# An antibody Fv against an RCK C-terminal domain-containing protein

Our target is an RCK C-terminal domain-containing protein from Streptomycetaceae, and the sequence here may be just one domain of it.

Target sequence: MMKALEAPHPKIEIVQVDSAGSDLLAVVVRCLATTQVGARFRCVGRHGRPVDLALAEIRRSPQAVVTEVDPPHGAHFVFTGAGADDLQFKAGDVLRGINPGA

The site is a patch of strands and adjoining loops, and our binder is an antibody Fv.

Starting design: VH: QVQLQQSGAELMKPGASVKISCKATGYVRGFLIWEWVKQRPGHGLEWIGEIITVLSEINYNEKFKGKATFTADTSSNTAYMQLSSLTSEDSAVYYCARNVFHNGKLRSYWGQGTSVTVSS VL: DIKMTQSPSSMYASLGERVTITCKASQDISKNLSWFQQKPGKSPKTLIYRASNLADGVPSRFSGSGSGQDYSLTISSLEYEDMGIYYCLQSYSDEYTFGSGTKLEIK

Structure prediction before any mutation:
């Protein structure tokens, strides 16, 4: 019976890209729907190459690490995923993903 | 290399407003916030709130809503706190701090403090 | 709001002693705790962030530990320049709260 709260699909807006390496992406985001550590985002890099990002860390501020973030707050996100440096996010890009356990 | 310079001491009349500035020198990369802290003699440290300029997000301690207003000018690397409707309870040293997270490390910088004295 | 109970409020210790100062949060703060030192007439200085991470330029004799509600700051071998007031701060909630401070004096 689906009376329990359905886990929301995470949704974020990119505000700033802080760093992008081969396996790691750090971004500042606005939270548009509840997003949890462990969330997965399937993205497309250059030439259509898929990049799967896993959300490893959420910081609501430099000194505040949390396990989830809700609108209207923003946060600093650290993603892991092979090929993260192939992504070319710009401010205003919106990402949709899947929270863990969904 | 990053230093925070706060505006000078203020002697104020009750009911007035004061605006304290906090200017950072030097370039800093990362996820940063500005924080404001109050220190009255005998009261320890009180967190007033923070401004996260890249997000246009401001978080106030509930006790200071309506008392403190934060703004910032990113082009001049300066944060401001305005205190309104001053009373003797507002006499304190006010500190700004800048916390920056970059490459897995937190760097923390503190201003020298601004003394505000409200004469009765 | 999350209340931070800091102990002791003041203490005396001798040079070279191991000193421990504690903070207890009214709820689990998931290691979102910082430690600060304030010497007389000076601005606060950040010592520790995220319970156990040493801030840049802080001597290695300082360390932090803890989880859940219980946290501590340790000075392994007290030096004269360590005199001052020590504060903890929780950053778990939307409204950060300081502990009341521990004044450390050297005999």
């Amino acid at each position: 019976m689906m009376k329990a709260l359905e886990a929301p699909h995470p949704k974020i807006e990119i505000v700033q890209v802080d760093s992008a390496g081969s396996d790691l992406l750090a971004v500042v985001v606005r939270c548009l729907a509840t997003t949890q550590v462990g969330a997965r985002f399937r993205c497309v890099g250059r030439h259509g190459r898929p990049v799967d990002l896993a959300l490893a860390e959420i910081r609501r501020s430099p000194q505040a690490v949390v396990t989830e973030v809700d609108p209207p707050h923003g946060a600093h996100f650290v993603f892991t995923g092979a090929g993260a440096d192939d992504l070319q996010f710009k401010a205003g890009d919106v990402l949709r993903g899947i929270n863990p356990g969904a | 290399q990053v230093q925070l310079q706060q505006s000078g001491a203020e002697l104020m009349k009750p009911g007035a407003s004061v605006k304290i500035s906090c200017k950072a020198t030097g370039y800093v990369r990362g996820f940063l916030i500005w924080e404001w802290v109050k220190q009255r003699p005998g009261h320890g440290l009180e967190w007033i709130g923070e401004i996260i300029t890249v997000l246009s997000e401001i978080n106030y301690n509930e006790k200071f809503k309506g008392k403190a207003t934060f703004t910032a000018d990113t082009s001049s690397n300066t944060a401001y706190m305005q205190l309104s409707s001053l009373t003797s309870e507002d006499s304190a040293v006010y500190y700004c701090a800048r916390n920056v997270f970059h490459n897995g490390k937190l760097r923390s910088y503190w201003g020298q403090g601004t003394s505000v004295t409200v004469s009765s | 709001d999350i209340k931070m109970t800091q102990s002791p409020s003041s203490m005396y210790a001798s040079l070279g002693e191991r000193v421990t100062i504690t903070c207890k949060a009214s709820q689990d703060i998931s290691k979102n705790l910082s430690w600060f030192q304030q010497k007389p007439g000076k601005s606060p200085k950040t010592l520790i962030y995220r319970a156990s991470n040493l801030a840049d330029g802080v001597p290695s004799r300082f360390s932090g530990s803890g989880s859940g509600q219980d946290y501590s700051l340790t000075i392994s071998s007290l030096e004269y320049e360590d005199m001052g007031i020590y504060y903890c701060l929780q950053s778990y909630s939307d409204e950060y709260t300081f502990g009341s401070g521990t004044k450390l004096e050297i005999k």

Binder residues carry HC or LC, for heavy or light chain, and all others are the target's. Numbering is sequential along each chain. Every structure and every change in binding is computed, with no measurement to confirm it.

At the start, both chains surround the loop from Ser61 to Val65, while the heavy chain also reaches strand residues such as Val28 and His76. Each variant is built on the best design so far and compared with it.

## The strand face and the neighboring loop

Together, HC Phe31Gln and LC Asn32Ser are expected to weaken binding greatly. HC Phe31 lies across Val28, Arg60, Ser61, Pro62 and His76, while LC Asn32 rests on Ala64 and hydrogen-bonds to the Val65 backbone. The variant cannot be placed reliably on the target. Losing the broad aromatic surface is a plausible cause, but we cannot separate the swaps.

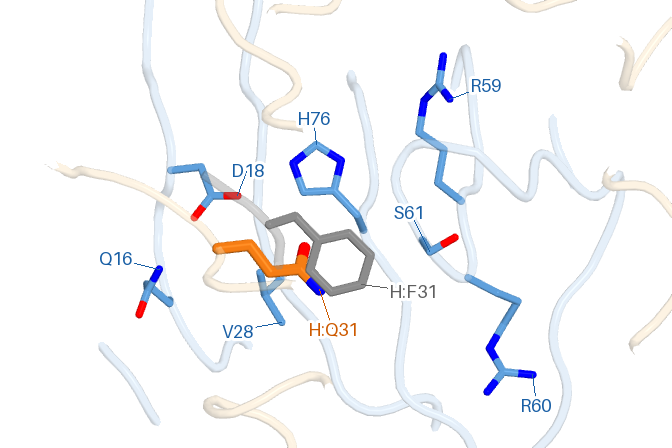
HC Phe31Gln near Val28, Arg60 and His76, with the old side chain gray, the new one orange and target residues blue. The close-ups each come from a single predicted structure, whose polar contacts are dashed; only those that persist from model to model count as bonds in the text.

Our calculations indicate that HC Phe101Glu disfavors complex formation. The ring sits against Arg59, Pro62 and His76. Glutamate trades that for a salt bridge to Arg59, and HC Phe31 and HC Ile33 lose touch with Pro62. A charge pair apparently cannot replace the packing here.

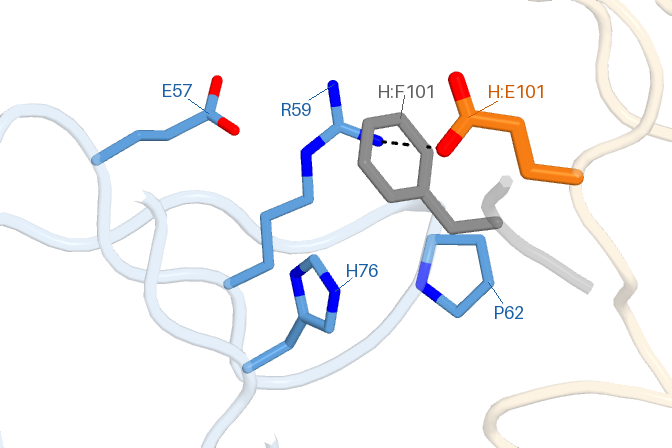
HC Phe101Glu with Arg59, Pro62 and His76.

With HC Gly30Phe and LC Tyr96His, predicted affinity falls sharply. The new phenylalanine packs against Gln16, which glycine only grazes, but histidine loses the tyrosine's hydrogen bond to Ser61 and its contact with Gln63. HC Phe101 also leaves His76. Either swap could be disturbing the fit.

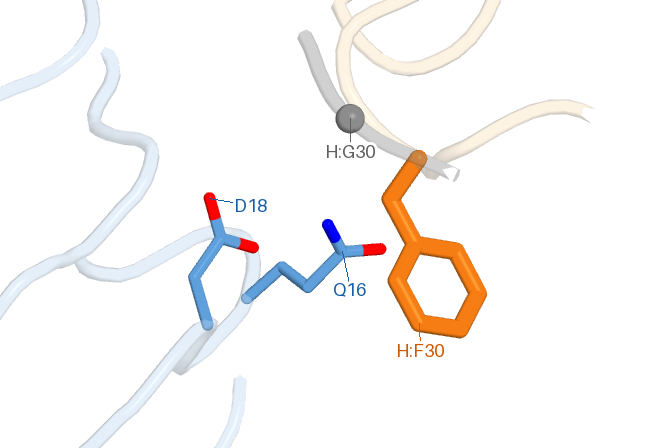
HC Gly30Phe near Gln16 and Asp18, with the old binder laid onto the new pose.

HC Leu32Tyr is expected to leave binding about as is. Both side chains only brush Pro62, so the larger ring finds little to do. We keep the starting design.

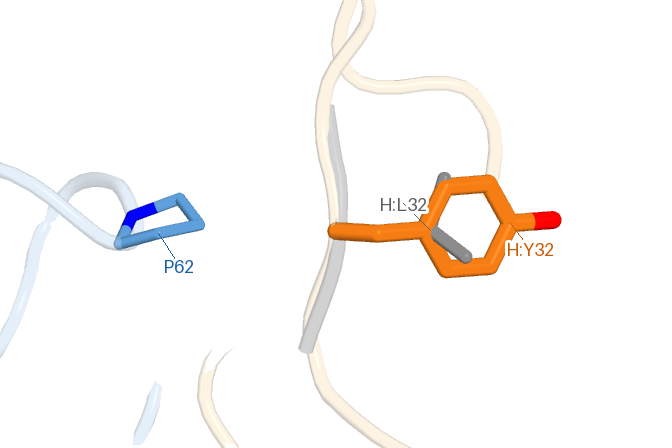
HC Leu32Tyr beside Pro62.

## Heavy-chain loops around His73 and Pro62

Our calculations indicate that HC Asn59Val favors complex formation. Asparagine skims His73, valine makes no lasting target contact, and HC Glu57 loses its hydrogen bond to His73. The contacts do not explain the gain. This becomes the best design so far.

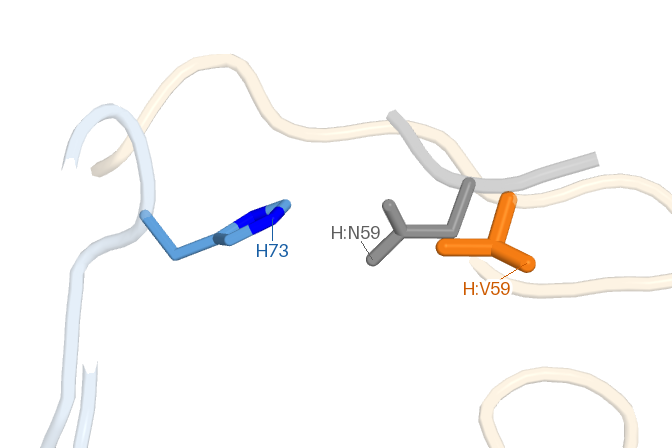
HC Asn59Val near His73.

With HC Phe31Leu and HC Asn99Tyr, predicted affinity drops steeply, and no convincing bound arrangement emerges. Leucine offers less surface than the ring spanning Val28, Pro62 and His76, and tyrosine may crowd the spot where asparagine meets Pro62. Either could be responsible.

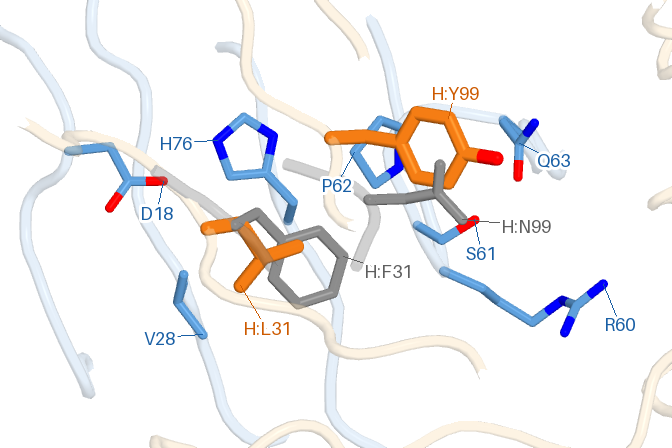
HC Phe31Leu and HC Asn99Tyr among Val28, Pro62, Gln63 and His76.

HC Ile33Ser with HC His102Phe is expected to improve binding. Isoleucine contacts Ser61 and Pro62, whereas serine keeps only Pro62. HC Ile52 now meets Ser61, and HC Asn99 takes over from HC Leu106 against Gln63. HC Phe102, like the histidine, hardly reaches Asp18. A smaller side chain may let the target's loop settle, though neither swap can be credited alone. Both join HC Val59 in the best design so far.

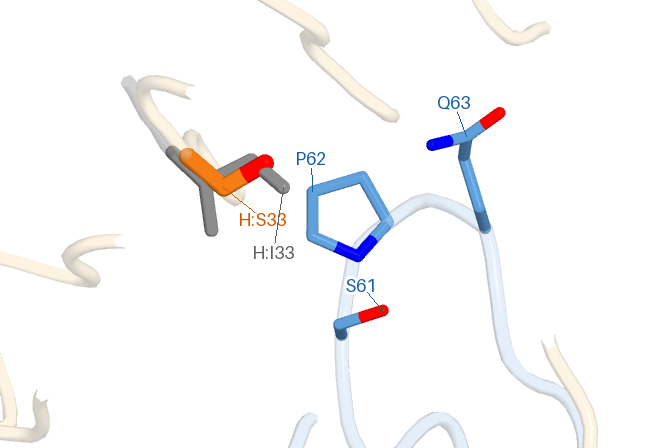
HC Ile33Ser with Ser61, Pro62 and Gln63.

Our calculations indicate that HC Leu55Asn strongly disfavors complex formation. Leucine nestles against Val28 and Gly74 while its backbone hydrogen-bonds to Arg30. With asparagine, the model finds no dependable placement. This single swap suggests that the patch needs a nonpolar partner.

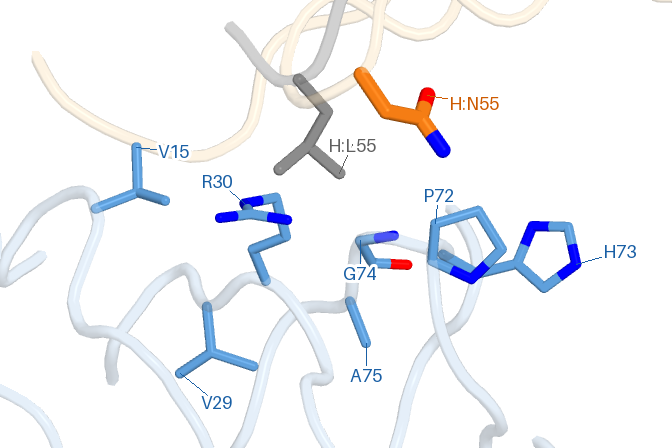
HC Leu55Asn near Val15, Arg30 and Gly74.

With HC Leu32Val, predicted affinity stays roughly where it was. Valine grazes Pro62 just as leucine and tyrosine do, so size seems to matter little here.

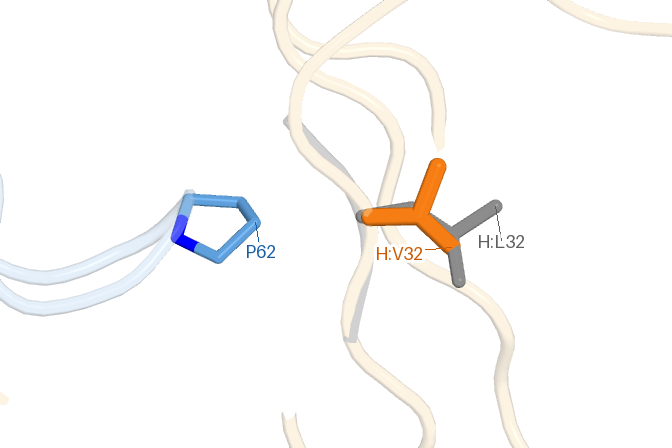
HC Leu32Val beside Pro62.

## Polar partners from Arg60 to Val65

HC Glu57Ser with LC Asp94Asn is expected to leave binding largely unchanged. Serine gives up the glutamate's hydrogen bond to the Gly74 backbone, and the LC Asp94 salt bridge to Arg60 becomes a neutral hydrogen bond. Neither acid appears essential, perhaps because water competes for such contacts.

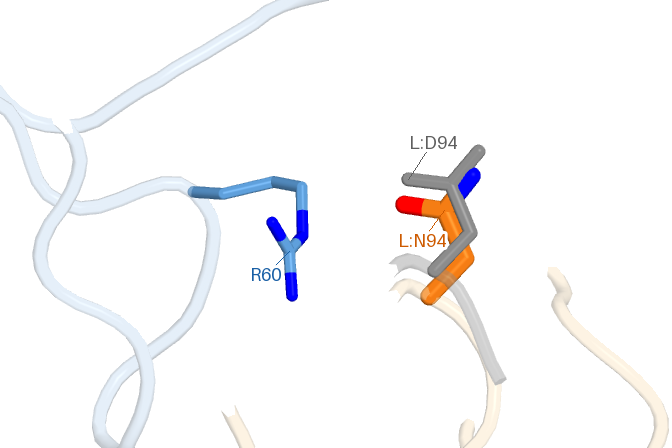
LC Asp94Asn with Arg60.

Our calculations indicate that LC Ser93Gln with LC Tyr96Asn is about neutral toward complex formation. The backbone hydrogen bonds from LC Ser91, LC Tyr92 and LC Ser93 to Arg60 disappear, as does the tyrosine's bond to Ser61. HC Glu57 forms a salt bridge with Arg60, which may compensate.

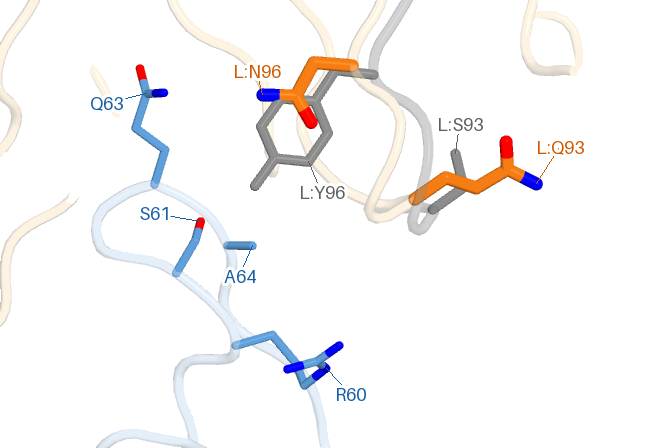
LC Tyr96Asn and LC Ser93Gln near Arg60, Ser61 and Gln63.

With HC Glu35Asn, predicted affinity holds about steady. Glutamate hydrogen-bonds to Gln63, while the shorter asparagine scarcely reaches it. That bond seems dispensable.

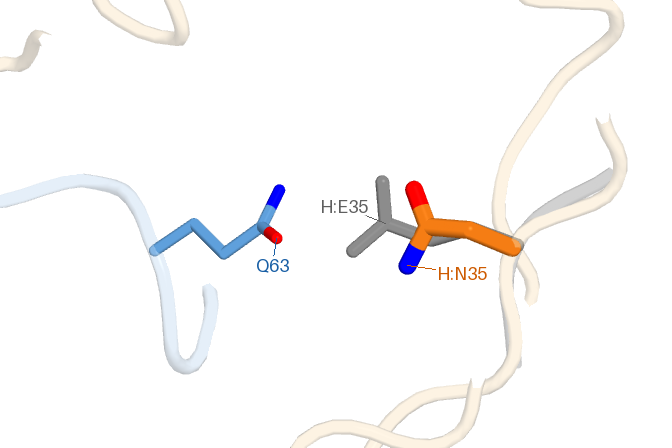
HC Glu35Asn beside Gln63.

LC Asn32Asp with LC Tyr96Phe is expected to make little difference to binding. Aspartate, shaped much like asparagine, preserves the packing on Ala64 and Val65 and the bond to the Val65 backbone. Phenylalanine lacks the hydroxyl that bonds to Ser61, but HC Glu50 supplies a replacement hydrogen bond.

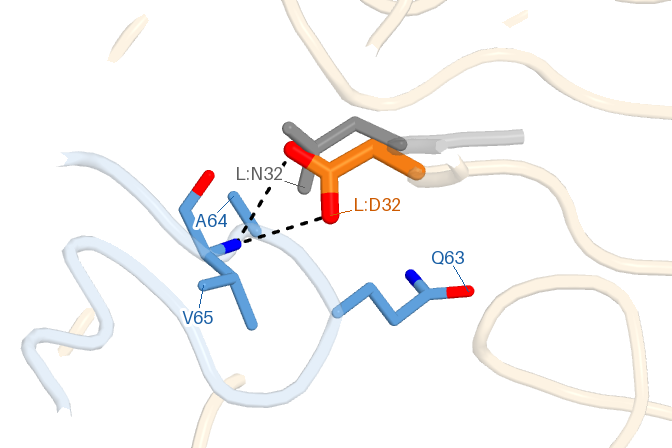
LC Asn32Asp with Gln63, Ala64 and Val65.

## Side chains lining Ser61, Pro62 and Gln63

Our calculations indicate that HC Glu50Asp is essentially neutral toward complex formation. Both acids make only glancing contact with Ser61, so shortening the side chain forfeits little.

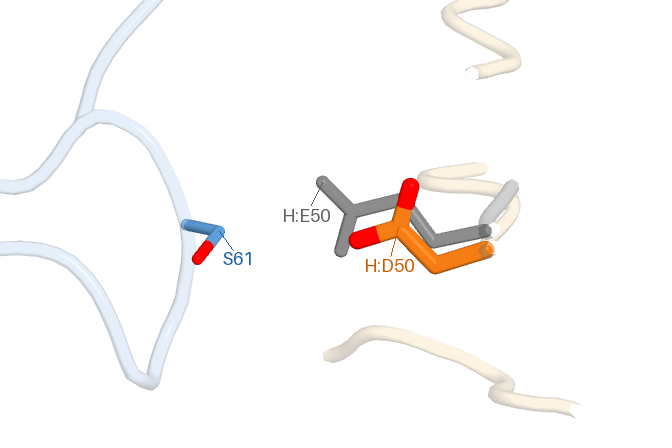
HC Glu50Asp near Ser61.

With HC Ser33Asp, predicted affinity stays about level. Aspartate rests on Pro62 as serine does, and a new hydrogen bond from the HC Gly30 backbone to Gln16 brings no evident gain. The position appears to accept a small side chain even when charged.

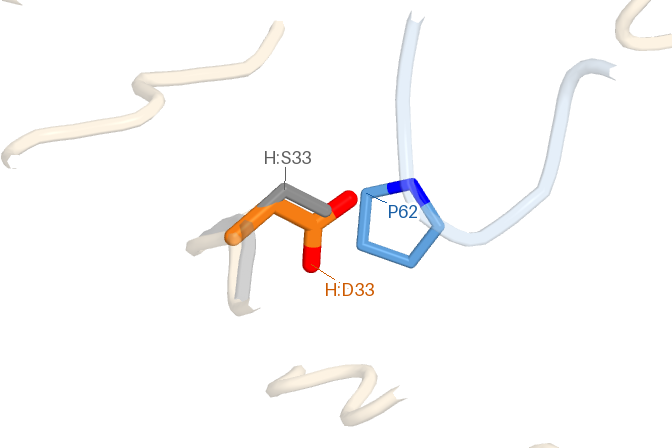
HC Ser33Asp beside Pro62.

LC Ser91Thr is expected to leave binding much as it is. Threonine retains the backbone hydrogen bond to Arg60, the bond to the Gln63 backbone and the packing against Gln63. The extra methyl group seems to fit without adding anything.

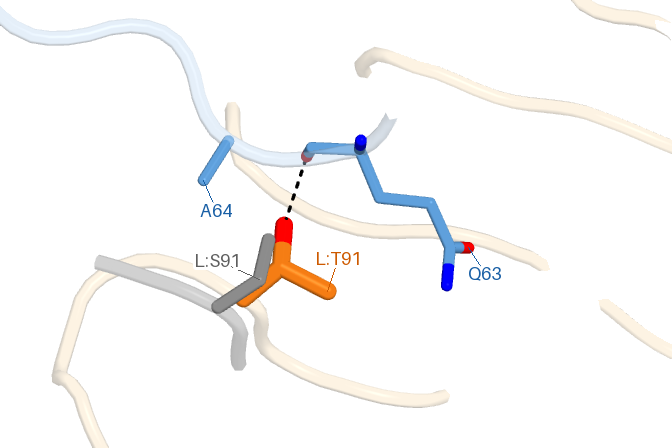
LC Ser91Thr with Gln63 and Ala64.

Our calculations indicate that HC Ile52Leu has little effect on complex formation. Both isomers lie against Ser61, so the exact branching appears unimportant.

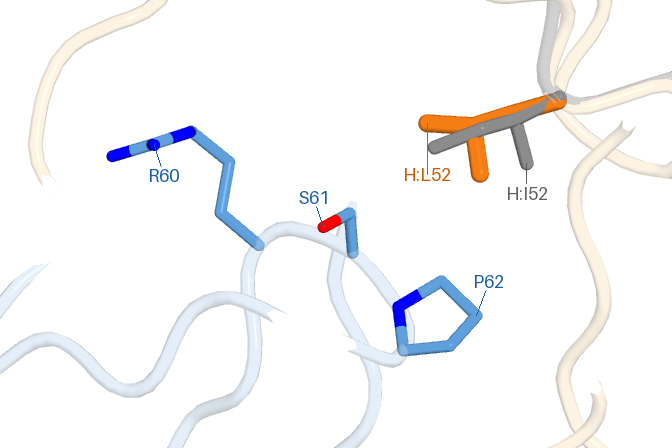
HC Ile52Leu near Arg60, Ser61 and Pro62.

## The whole interface

The best design overall carries HC Ile33Ser, HC Asn59Val and HC His102Phe. It is predicted to bind far better than the start, and its interface is modelled with confidence.

Final design: VH: QVQLQQSGAELMKPGASVKISCKATGYVRGFLSWEWVKQRPGHGLEWIGEIITVLSEIVYNEKFKGKATFTADTSSNTAYMQLSSLTSEDSAVYYCARNVFFNGKLRSYWGQGTSVTVSS VL: DIKMTQSPSSMYASLGERVTITCKASQDISKNLSWFQQKPGKSPKTLIYRASNLADGVPSRFSGSGSGQDYSLTISSLEYEDMGIYYCLQSYSDEYTFGSGTKLEIK

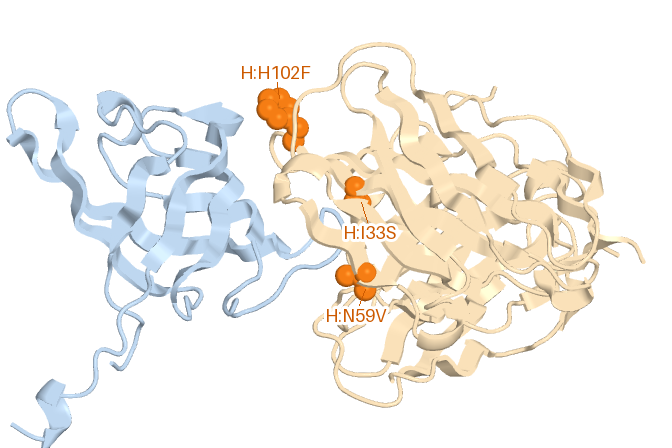
The final complex, with the target pale blue, the binder pale orange and side chains that differ from the start as orange spheres.

So what does this target want? The predictions favor nonpolar packing: leucine at HC 55 against Val28 and Gly74, and phenylalanine at HC 101 over Arg59, Pro62 and His76. They also support keeping the ring of HC Phe31, although it is only ever replaced alongside another swap. They favor a small residue at HC 33 paired with phenylalanine at HC 102, and valine at HC 59 for reasons the contacts leave open.

The polar partners of Arg60, Ser61, Gln63 and Val65 are more forgiving in these models, especially when the contact survives or a neighbor takes it over. The predictions argue against trading HC Leu55 or HC Phe101 for polar side chains, even to gain a salt bridge. They also counsel caution with bulky rings at HC 30 and HC 99, each seen only in a pair predicted to bind much more weakly.